# Reshaping a minibinder for an anti-sigma factor

The target is an anti-sigma factor from Methylobacteriaceae, or possibly one domain of it.

Target sequence: MVRPPSRTPPSTVEARLHAAQEAERAATQRVQQASRARLAELLRLPPHERLAHLDDPALVGPDRISLRRSLQADLTRPQLRWRPGGRLRALVHRLGAAALRQLLHPAVLGLAGITGVWLYTAWSATPQLAISTQALASNLIGPDGRVESYTFPARTWVPVERLDAQVAQIRVWYSGQRYGHGTVWRTGLDLSR

Starting binder sequence: DEERDEFFFLFVPEDQPISEEEADRLADLAYRLASELTGGRVERVHRFLLPNGALHPAFRRRR

In silico complex, binder last:
């Protein structure tokens, strides 16, 4: 029944463990605070400058995801070029002419819902972000004979606009806020992300 | 904005030689994609200098 004094001073071991846990928690808080501050700085940049910082080591996971989402929203180009044709307008007219006035509300809502879902899925197709697997270059010779070089190091994030069987079309910024379209072999990109 | 109908760049590996056949194939695919995007309004305006020293036409949207 008697409990003798501990041969190992538990308060010293507990104090060292507590101090290590406090130091780890404080370090984690500093990293998170730095990450939030860095995210706030990066969100003020134009999209092409934000893209260059997707792998910034000061960002932690949730803040990196937020940066990626801001880019996908800003870099989205509408992919849908569909316009309703005369046949679609004629179909809508025939539905109205069938005297569906008592059911006009359900039929109109159904058509609007189907159209809305279709447009949303087509419009919300965000550009995929991929990372280059190797250094890529485009050396353009202008009419005056000057060479303009556009390069991507390996491990550079790029927005993918279109995919083909062998190539990917990517968005590039080459003159401030002006952009163009790049073509690269699919093997030059890691598309798994 | 009409000012955003700009160049179609051809990107090749920087440190690897690329044959003229591979470059031609990549350029043909790039031209096809550019034509699809622009509805056929593509013109050849400049040249690419490849790592092997070869020159190939560059493209832009015609305005």
């Amino acid at each position: 029944m008697v409990r003798p004094p501990s041969r190992t001073p538990p308060s010293t071991v507990e104090a060292r463990l507590h101090a290590a846990q406090e130091a780890e928690r404080a370090a984690t808080q500093r990293v998170q605070q730095a990450s939030r501050a860095r995210l706030a700085e990066l969100l003020r940049l134009p999209p092409h400058e934000r893209l260059a910082h997707l792998d910034d080591p000061a960002l932690v996971g949730p803040d990196r995801i937020s940066l990626r989402r801001s880019l996908q929203a800003d870099l989205t180009r509408p992919q849908l070029r569909w316009r309703p044709g005369g046949r679609l307008r004629a179909l809508v007219h025939r539905l109205g002419a069938a005297a569906l006035r008592q059911l006009l509300h359900p039929a109109v809502l159904g058509l609007a819902g189907i159209t809305g879902v279709w447009l949303y899925t087509a419009w919300s197709a965000t550009p995929q972000l991929a990372i280059s697997t190797q250094a890529l270059a485009s050396n353009l010779i202008g009419p005056d004979g000057r060479v303009e070089s556009y390069t991507f190091p390996a491990r550079t994030w790029v927005p993918v606009e279109r995919l083909d069987a062998q190539v990917a079309q990517i968005r590039v910024w080459y003159s401030g806020q002006r952009y163009g379209h790049g073509t690269v072999w699919r093997t030059g990109l890691d598309l798994s992300r | 904005d009409e000012e955003r109908d700009e160049f179609f760049f051809l990107f090749v590996p920087e440190d690897q030689p690329i044959s003229e056949e591979e470059a031609d194939r990549l350029a043909d695919l790039a031209y096809r994609l550019a034509s699809e995007l622009t509805g056929g309004r593509v013109e050849r305006v400049h040249r690419f200098l490849l790592p092997n020293g070869a020159l190939h036409p560059a493209f832009r949207r015609r305005r």

Every structure and outcome here reflects a computer model's view of the interface, and none comes from a lab measurement.

## Around the binder's first strand and helix

Problem: Binder Phe7 rests against target Leu140 and Tyr174, and its backbone pairs with that of target His181. Is the Phe7Ile variant predicted to out-bind the starting design?

Solution: No, it falls far short, and the model cannot place it with confidence. Isoleucine branches close to the backbone, which may suit this paired stretch poorly.

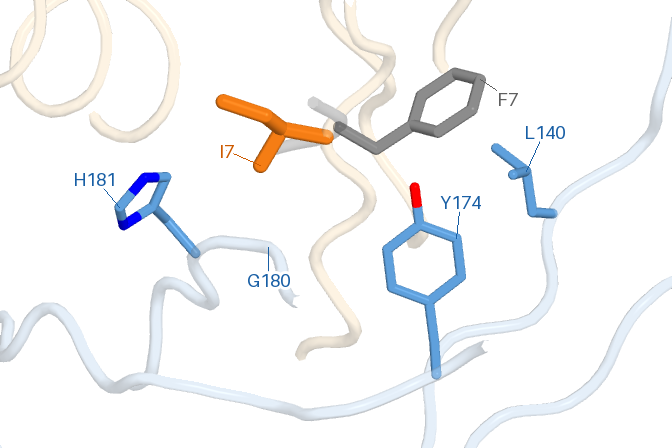
Phe7Ile laid onto the earlier pose, with the old side chain gray, the new one orange, and target Leu140, Tyr174 and His181 blue. Dashes in these pictures mark polar contacts in a single prediction; the text goes by what most predictions agree on, which may be fewer bonds.

Problem: Arg32, on the binder's helix, forms a salt bridge with target Asp164. How does predicted affinity change with Arg32Glu?

Solution: Predicted affinity falls sharply, and no reliable pose emerges. Reversing the charge would put two acidic groups near each other, probably turning attraction into repulsion.

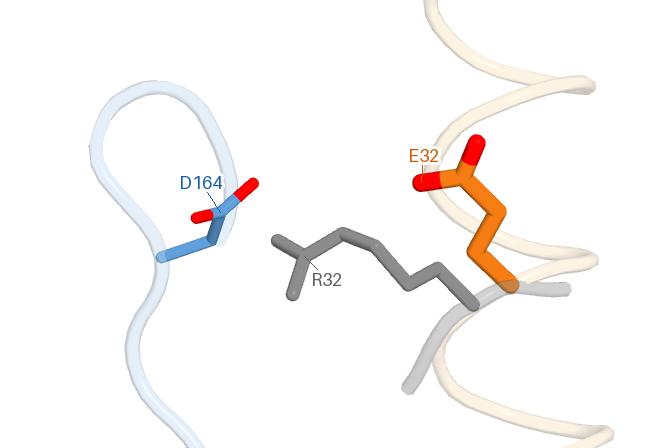
Arg32Glu beside target Asp164.

Problem: Binder Val12 and Glu14 make backbone hydrogen bonds with target Ala137 and Ala135, respectively, and Glu14 lies against both alanines. Would discarding the design with Val12Glu and Glu14Ala mean missing a better predicted binder?

Solution: No, expected binding declines steeply and the pose becomes uncertain. Valine may help hold the backbone extended, and alanine offers less surface than glutamate, but either substitution could be responsible.

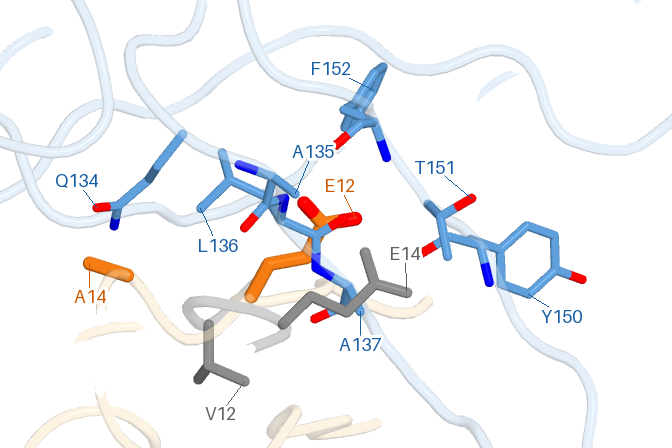
Val12Glu and Glu14Ala overlaid on the earlier pose, near target Ala135, Leu136 and Ala137.

Problem: Binder Glu6 only grazes target Tyr174, Arg178 and Tyr179, while binder Val12 pairs with the backbone of target Ala137. Is the effect of Glu6Phe plus Val12Phe on predicted affinity positive, negative or null?

Solution: Strongly negative, with no trustworthy placement of the binder. Two bulky rings may disturb the loops flanking its first strand, though their effects cannot be separated.

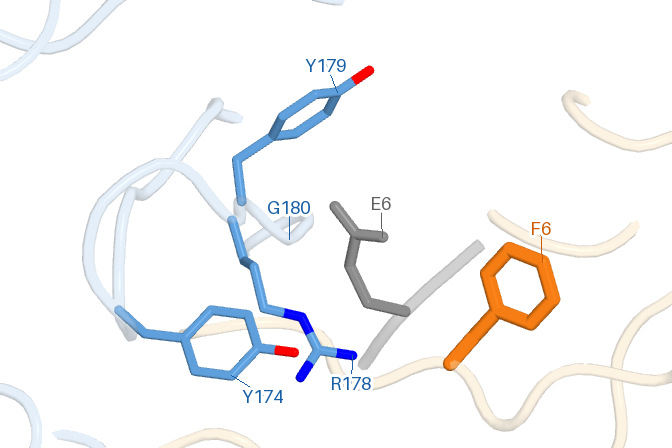
Glu6Phe on the earlier pose, near target Tyr174, Arg178 and Tyr179.

Problem: Glu6Tyr changes only that binder glutamate at the fringe of target Tyr174, Arg178 and Tyr179. Does it represent an improvement in predicted binding?

Solution: No, a regression. Tyr6 finds no consistent partner on the target. Together with the previous design, this suggests that an aromatic ring here gives up a flexible, charged group for little in return.

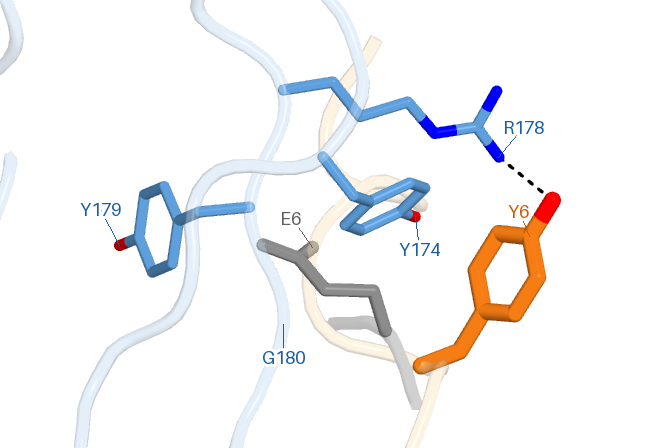
Glu6Tyr with target Tyr174, Arg178 and Tyr179.

## The binder's loops and helix face

Problem: Binder Ile18 sits in a loop and just brushes target Trp185. Is the Ile18Lys variant expected to bind more tightly than the best design so far, still the starting sequence?

Solution: No, predicted binding is much weaker, and the model settles on no clear pose. So faint a contact does not explain the loss. Perhaps isoleucine supports the binder's own fold.

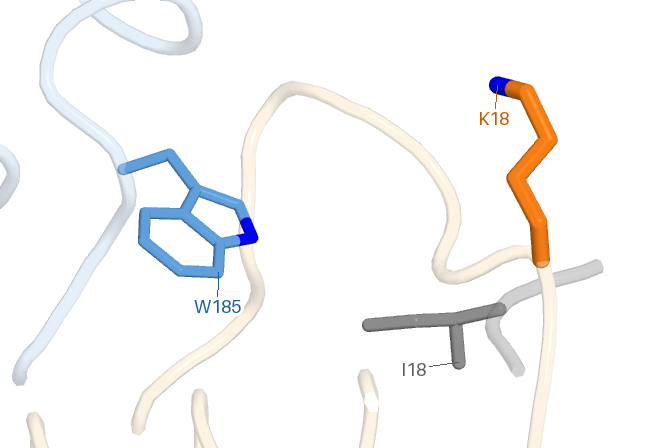
Ile18Lys superimposed on the earlier pose, beside target Trp185.

Problem: The backbone of binder Leu10 hydrogen-bonds to target Ser138, and that of binder Arg47 pairs with target Ile141. Can a design with Leu10Pro and Arg47Trp out-bind the best design so far in the model?

Solution: No, it falls well short and lacks a dependable pose. Proline has no backbone NH and tends to disrupt strands, making it a plausible cause, but the tryptophan may also hurt.

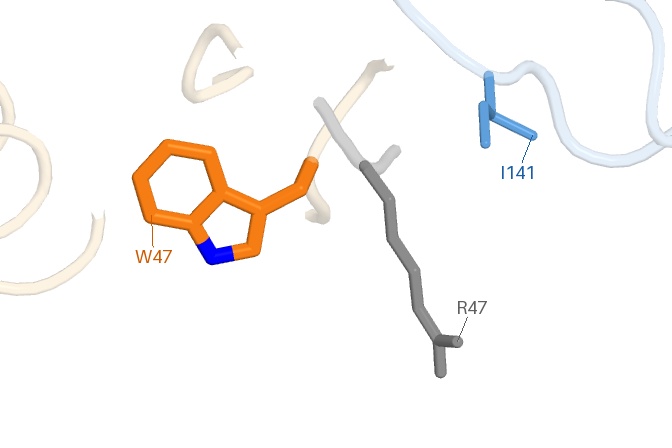
Arg47Trp laid onto the earlier pose, next to target Ile141.

Problem: Binder Glu14 lies against target Ala135 and Ala137 and shares a backbone hydrogen bond with the former. What happens to predicted affinity with Glu14Phe?

Solution: It drops steeply, leaving the binder's position unresolved. Although the two alanines are nonpolar, a rigid ring may fit over them less well than a flexible side chain with a water-loving tip.

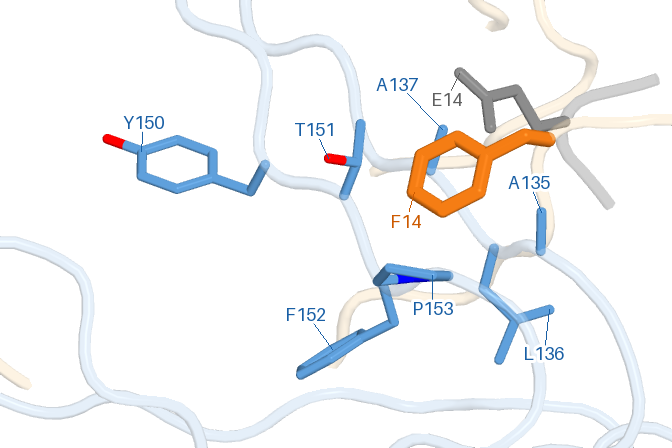
Glu14Phe on the earlier pose, near target Ala135, Ala137 and Phe152.

Problem: Leu33, on the binder's helix, makes only glancing contact with target Asp164, Val167 and Gln169. Would discarding Leu33Phe mean missing a better predicted binder?

Solution: Yes, it is predicted to bind better and becomes the best design so far. Phe33 settles against target Arg162, Gln169 and His181, probably because the larger ring reaches surface that leucine cannot.

Elsewhere, binder Asp5 gains contact with target Arg178, while binder Leu29 loses target Gln166 and Trp185. The salt bridge from binder Arg32 to target Asp164 also disappears, so it seems dispensable.

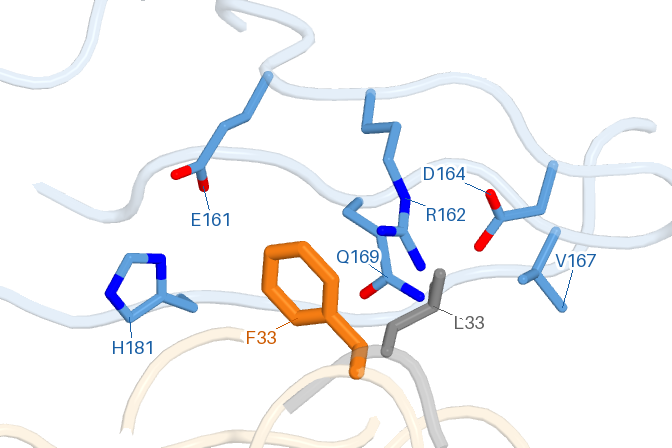
Leu33Phe among target Arg162, Asp164, Val167, Gln169 and His181.

Problem: With Phe33 carried forward, binder Arg47 still pairs its backbone with target Ile141. Is the effect of Arg47Phe on computed affinity positive, negative or null?

Solution: Negative by a wide margin, with no convincing pose. A backbone bond alone does not explain this, since phenylalanine could make it too. The loop may need a flexible or positively charged side chain.

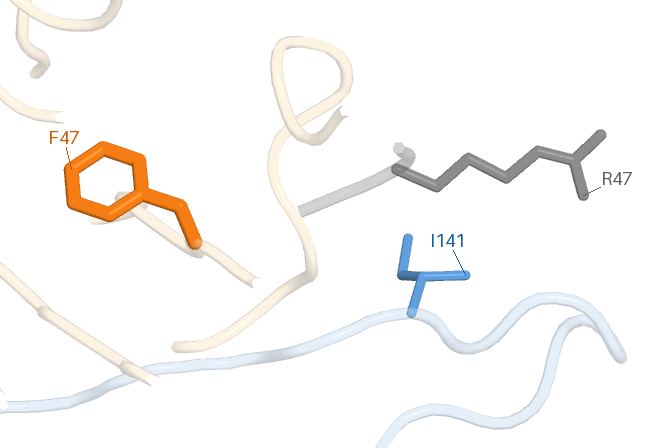
Arg47Phe overlaid on the earlier pose, beside target Ile141.

## Around target His181 and Thr183

Problem: Binder Phe7 now leans on target Arg178 while pairing with target His181, and binder Pro13 touches target Gln134. Is a design with Phe7Tyr and Pro13His predicted to bind more tightly than the best design so far?

Solution: No, modelled binding is far weaker and the arrangement is uncertain. Losing proline may loosen the loop, or the added hydroxyl may fit poorly. This pair cannot tell us which.

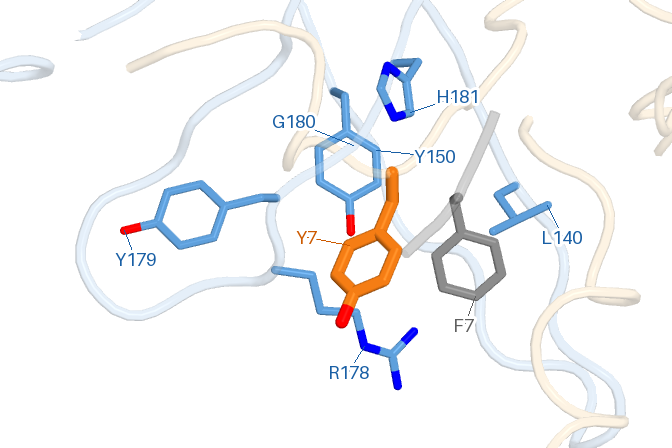
Phe7Tyr on the earlier pose, near target Leu140, Arg178 and His181.

Problem: Ala30, on the binder's helix, sits against target Thr183. Does Ala30Leu improve predicted binding?

Solution: No, it is a large regression, and the model cannot seat the binder reliably. Alanine probably lets the helix approach the target closely, leaving too little room for leucine.

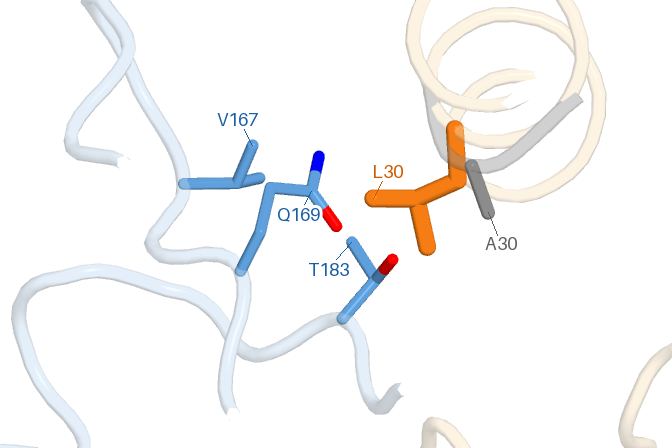
Ala30Leu laid onto the earlier pose, with target Val167, Gln169 and Thr183.

Problem: Binder Phe7 contacts target Arg178 and His181. Binder Phe11 pairs with the backbone of target Thr183 and fills a largely hydrophobic patch that includes target Leu136, Tyr150, Phe152, Ile170, Val172 and Val184. Is a design with Phe7Asp and Phe11Leu expected to out-bind the best design so far?

Solution: No, it falls short. Both backbone pairings survive, and Asp7 makes a hydrogen bond to target Tyr174 and a salt bridge with target Arg178. Binder Leu49 gains a hydrogen bond to target Asn139, while binder Asp5 loses target Arg178.

Leu11, however, no longer reaches target Ala137, Ser138, Tyr150 or Val172. The thinner packing may outweigh the new polar contacts, though neither substitution is tested alone.

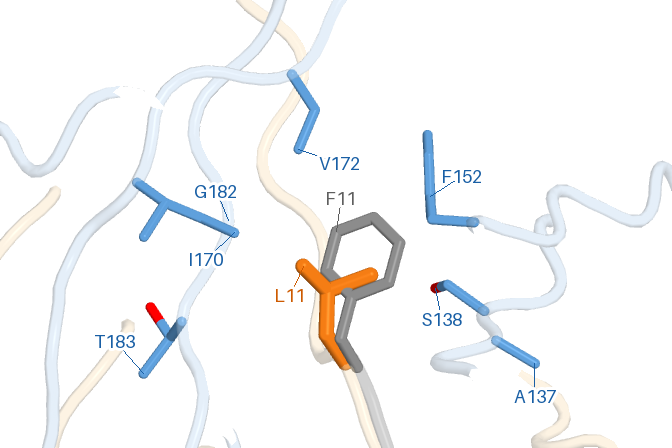
Phe11Leu among target Ala137, Ser138, Phe152, Ile170 and Val172.

Problem: Binder Phe33 lies against target Arg162, Gln169 and His181, and binder Arg47 pairs with target Ile141. How does predicted affinity respond to Phe33Ile with Arg47Pro?

Solution: It falls a long way, and no clear pose remains. Isoleucine probably lacks the ring's reach, while proline may distort the backbone pairing. Either or both could matter.

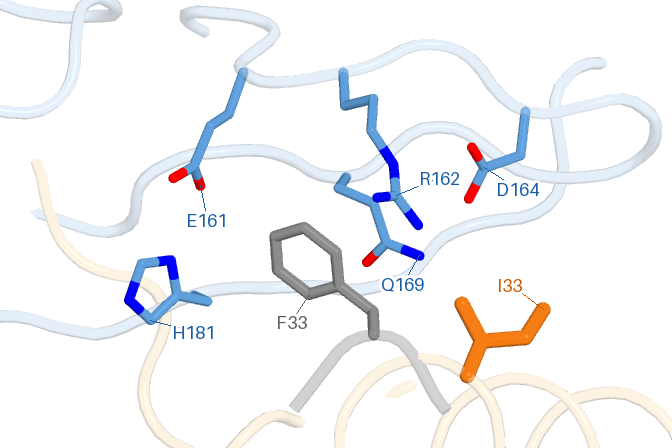
Phe33Ile on the earlier pose, near target Arg162, Gln169 and His181.

## The flanks at target Ile141 and Trp185

Problem: Binder Glu22 skims target Trp185 from the helix, while binder Arg47 holds its backbone bond with target Ile141. Would dropping the design with Glu22Met and Arg47Val mean missing a better predicted binder?

Solution: No, computed binding declines heavily, without a credible pose. This fits a preference for a long, charged residue at binder position 47, although the methionine could contribute.

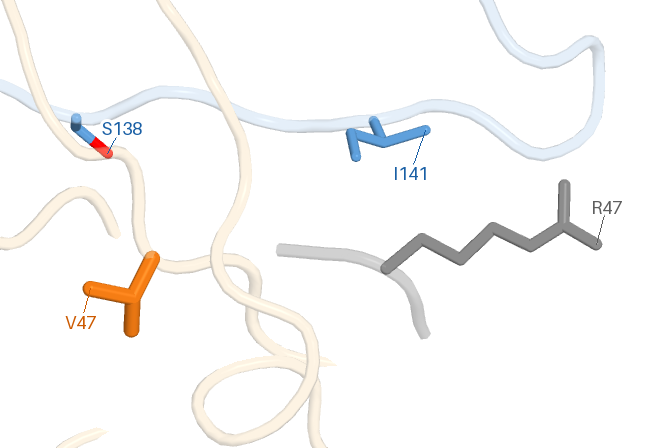
Arg47Val superimposed on the earlier pose, with target Ser138 and Ile141.

Problem: Binder Arg47 pairs with target Ile141, and its neighbor Phe48, on the third strand, rests on target Leu140. Is the effect of Arg47Lys plus Phe48Met on predicted affinity positive, negative or null?

Solution: Positive, and both substitutions join the best design so far. Lys47 and Met48 keep the same partners, and binder Leu29 regains target Trp185. Lysine preserves the positive charge and methionine may adapt better to target Leu140, but such similar contacts neither explain the gain clearly nor single out one substitution.

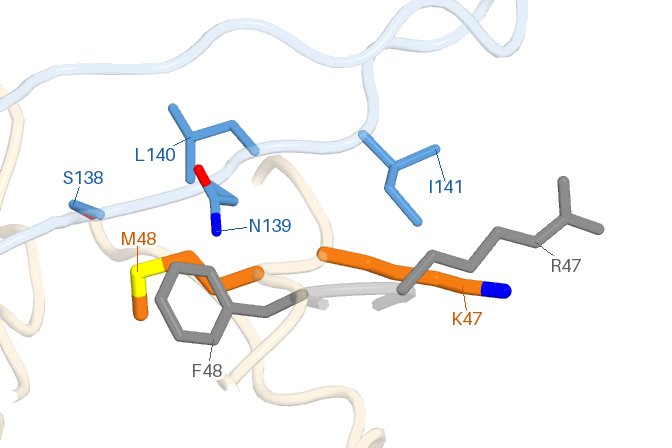
Arg47Lys and Phe48Met beside target Asn139, Leu140 and Ile141.

Problem: Binder Leu10 hydrogen-bonds through its backbone to target Ser138, and binder Leu29 touches target Val167 and Trp185. Is a design with Leu10Ile and Leu29Tyr predicted to bind more tightly than the best design so far?

Solution: Yes, modelled binding is tighter, and both substitutions are kept. Ile10 retains the backbone bond. Tyr29 keeps both packing partners and also reaches target Gln166, forming a hydrogen bond. Three packing contacts fade: binder Phe7 with target Arg178, binder Ala30 with target Thr183, and binder Leu37 with target His181.

Tyrosine's ring and hydroxyl plausibly suit this partly polar surface, but isoleucine's preference for strands may help as well.

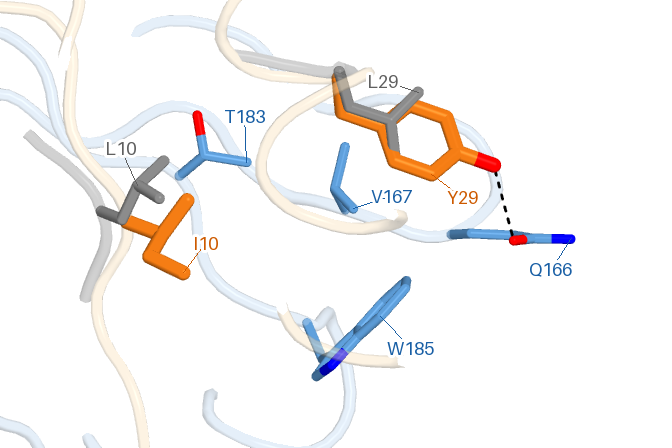
Leu29Tyr and Leu10Ile, with target Gln166, Val167, Thr183 and Trp185.

## The whole interface

The best design overall carries Leu10Ile, Leu29Tyr, Leu33Phe, Arg47Lys and Phe48Met. It is predicted to bind far better than the start, and its interface is modelled with confidence.

Final binder sequence: DEERDEFFFIFVPEDQPISEEEADRLADYAYRFASELTGGRVERVHKMLLPNGALHPAFRRRR

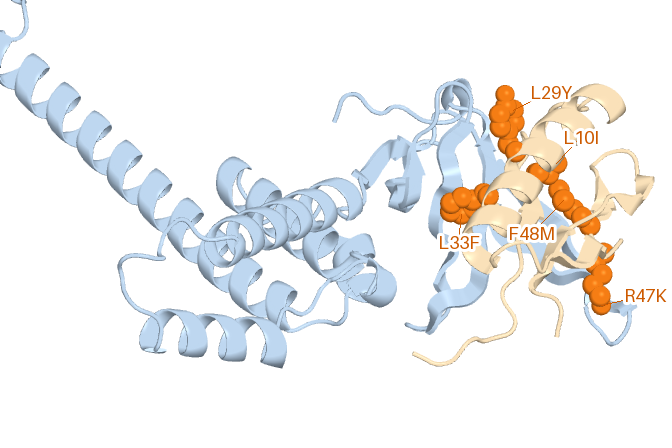
The final complex, with the target pale blue, the binder pale orange, and side chains that differ from the start as orange spheres.

The predictions favor a binder anchored by backbone hydrogen bonds. The stretch from binder Phe7 to Glu14 pairs with target His181, Thr183, Ala137 and Ala135, while binder Lys47 and Leu49 pair with target Ile141 and Asn139. Aromatic side chains supply the central packing: binder Phe9 lies on target Leu140 and Val172, and binder Phe11 fills the patch around target Phe152 and Ile170.

On the binder's helix, the predictions favor phenylalanine at 33, reaching target Arg162, Gln169 and His181, and a small residue at 30. Tyrosine at 29, by target Gln166 and Trp185, does well together with isoleucine at 10. Binder position 47 appears to want a long, positive side chain, with lysine doing well alongside a flexible, hydrophobic methionine at 48.

Among single substitutions in the binder, the predictions argue against aromatic rings at 6, 14 and 47, isoleucine at 7, lysine at 18, leucine at 30, and a negative charge at 32 facing target Asp164. Proline at 10 or 47 and replacements for Phe11, Val12 or Pro13 also look best avoided, though that evidence comes only from paired substitutions.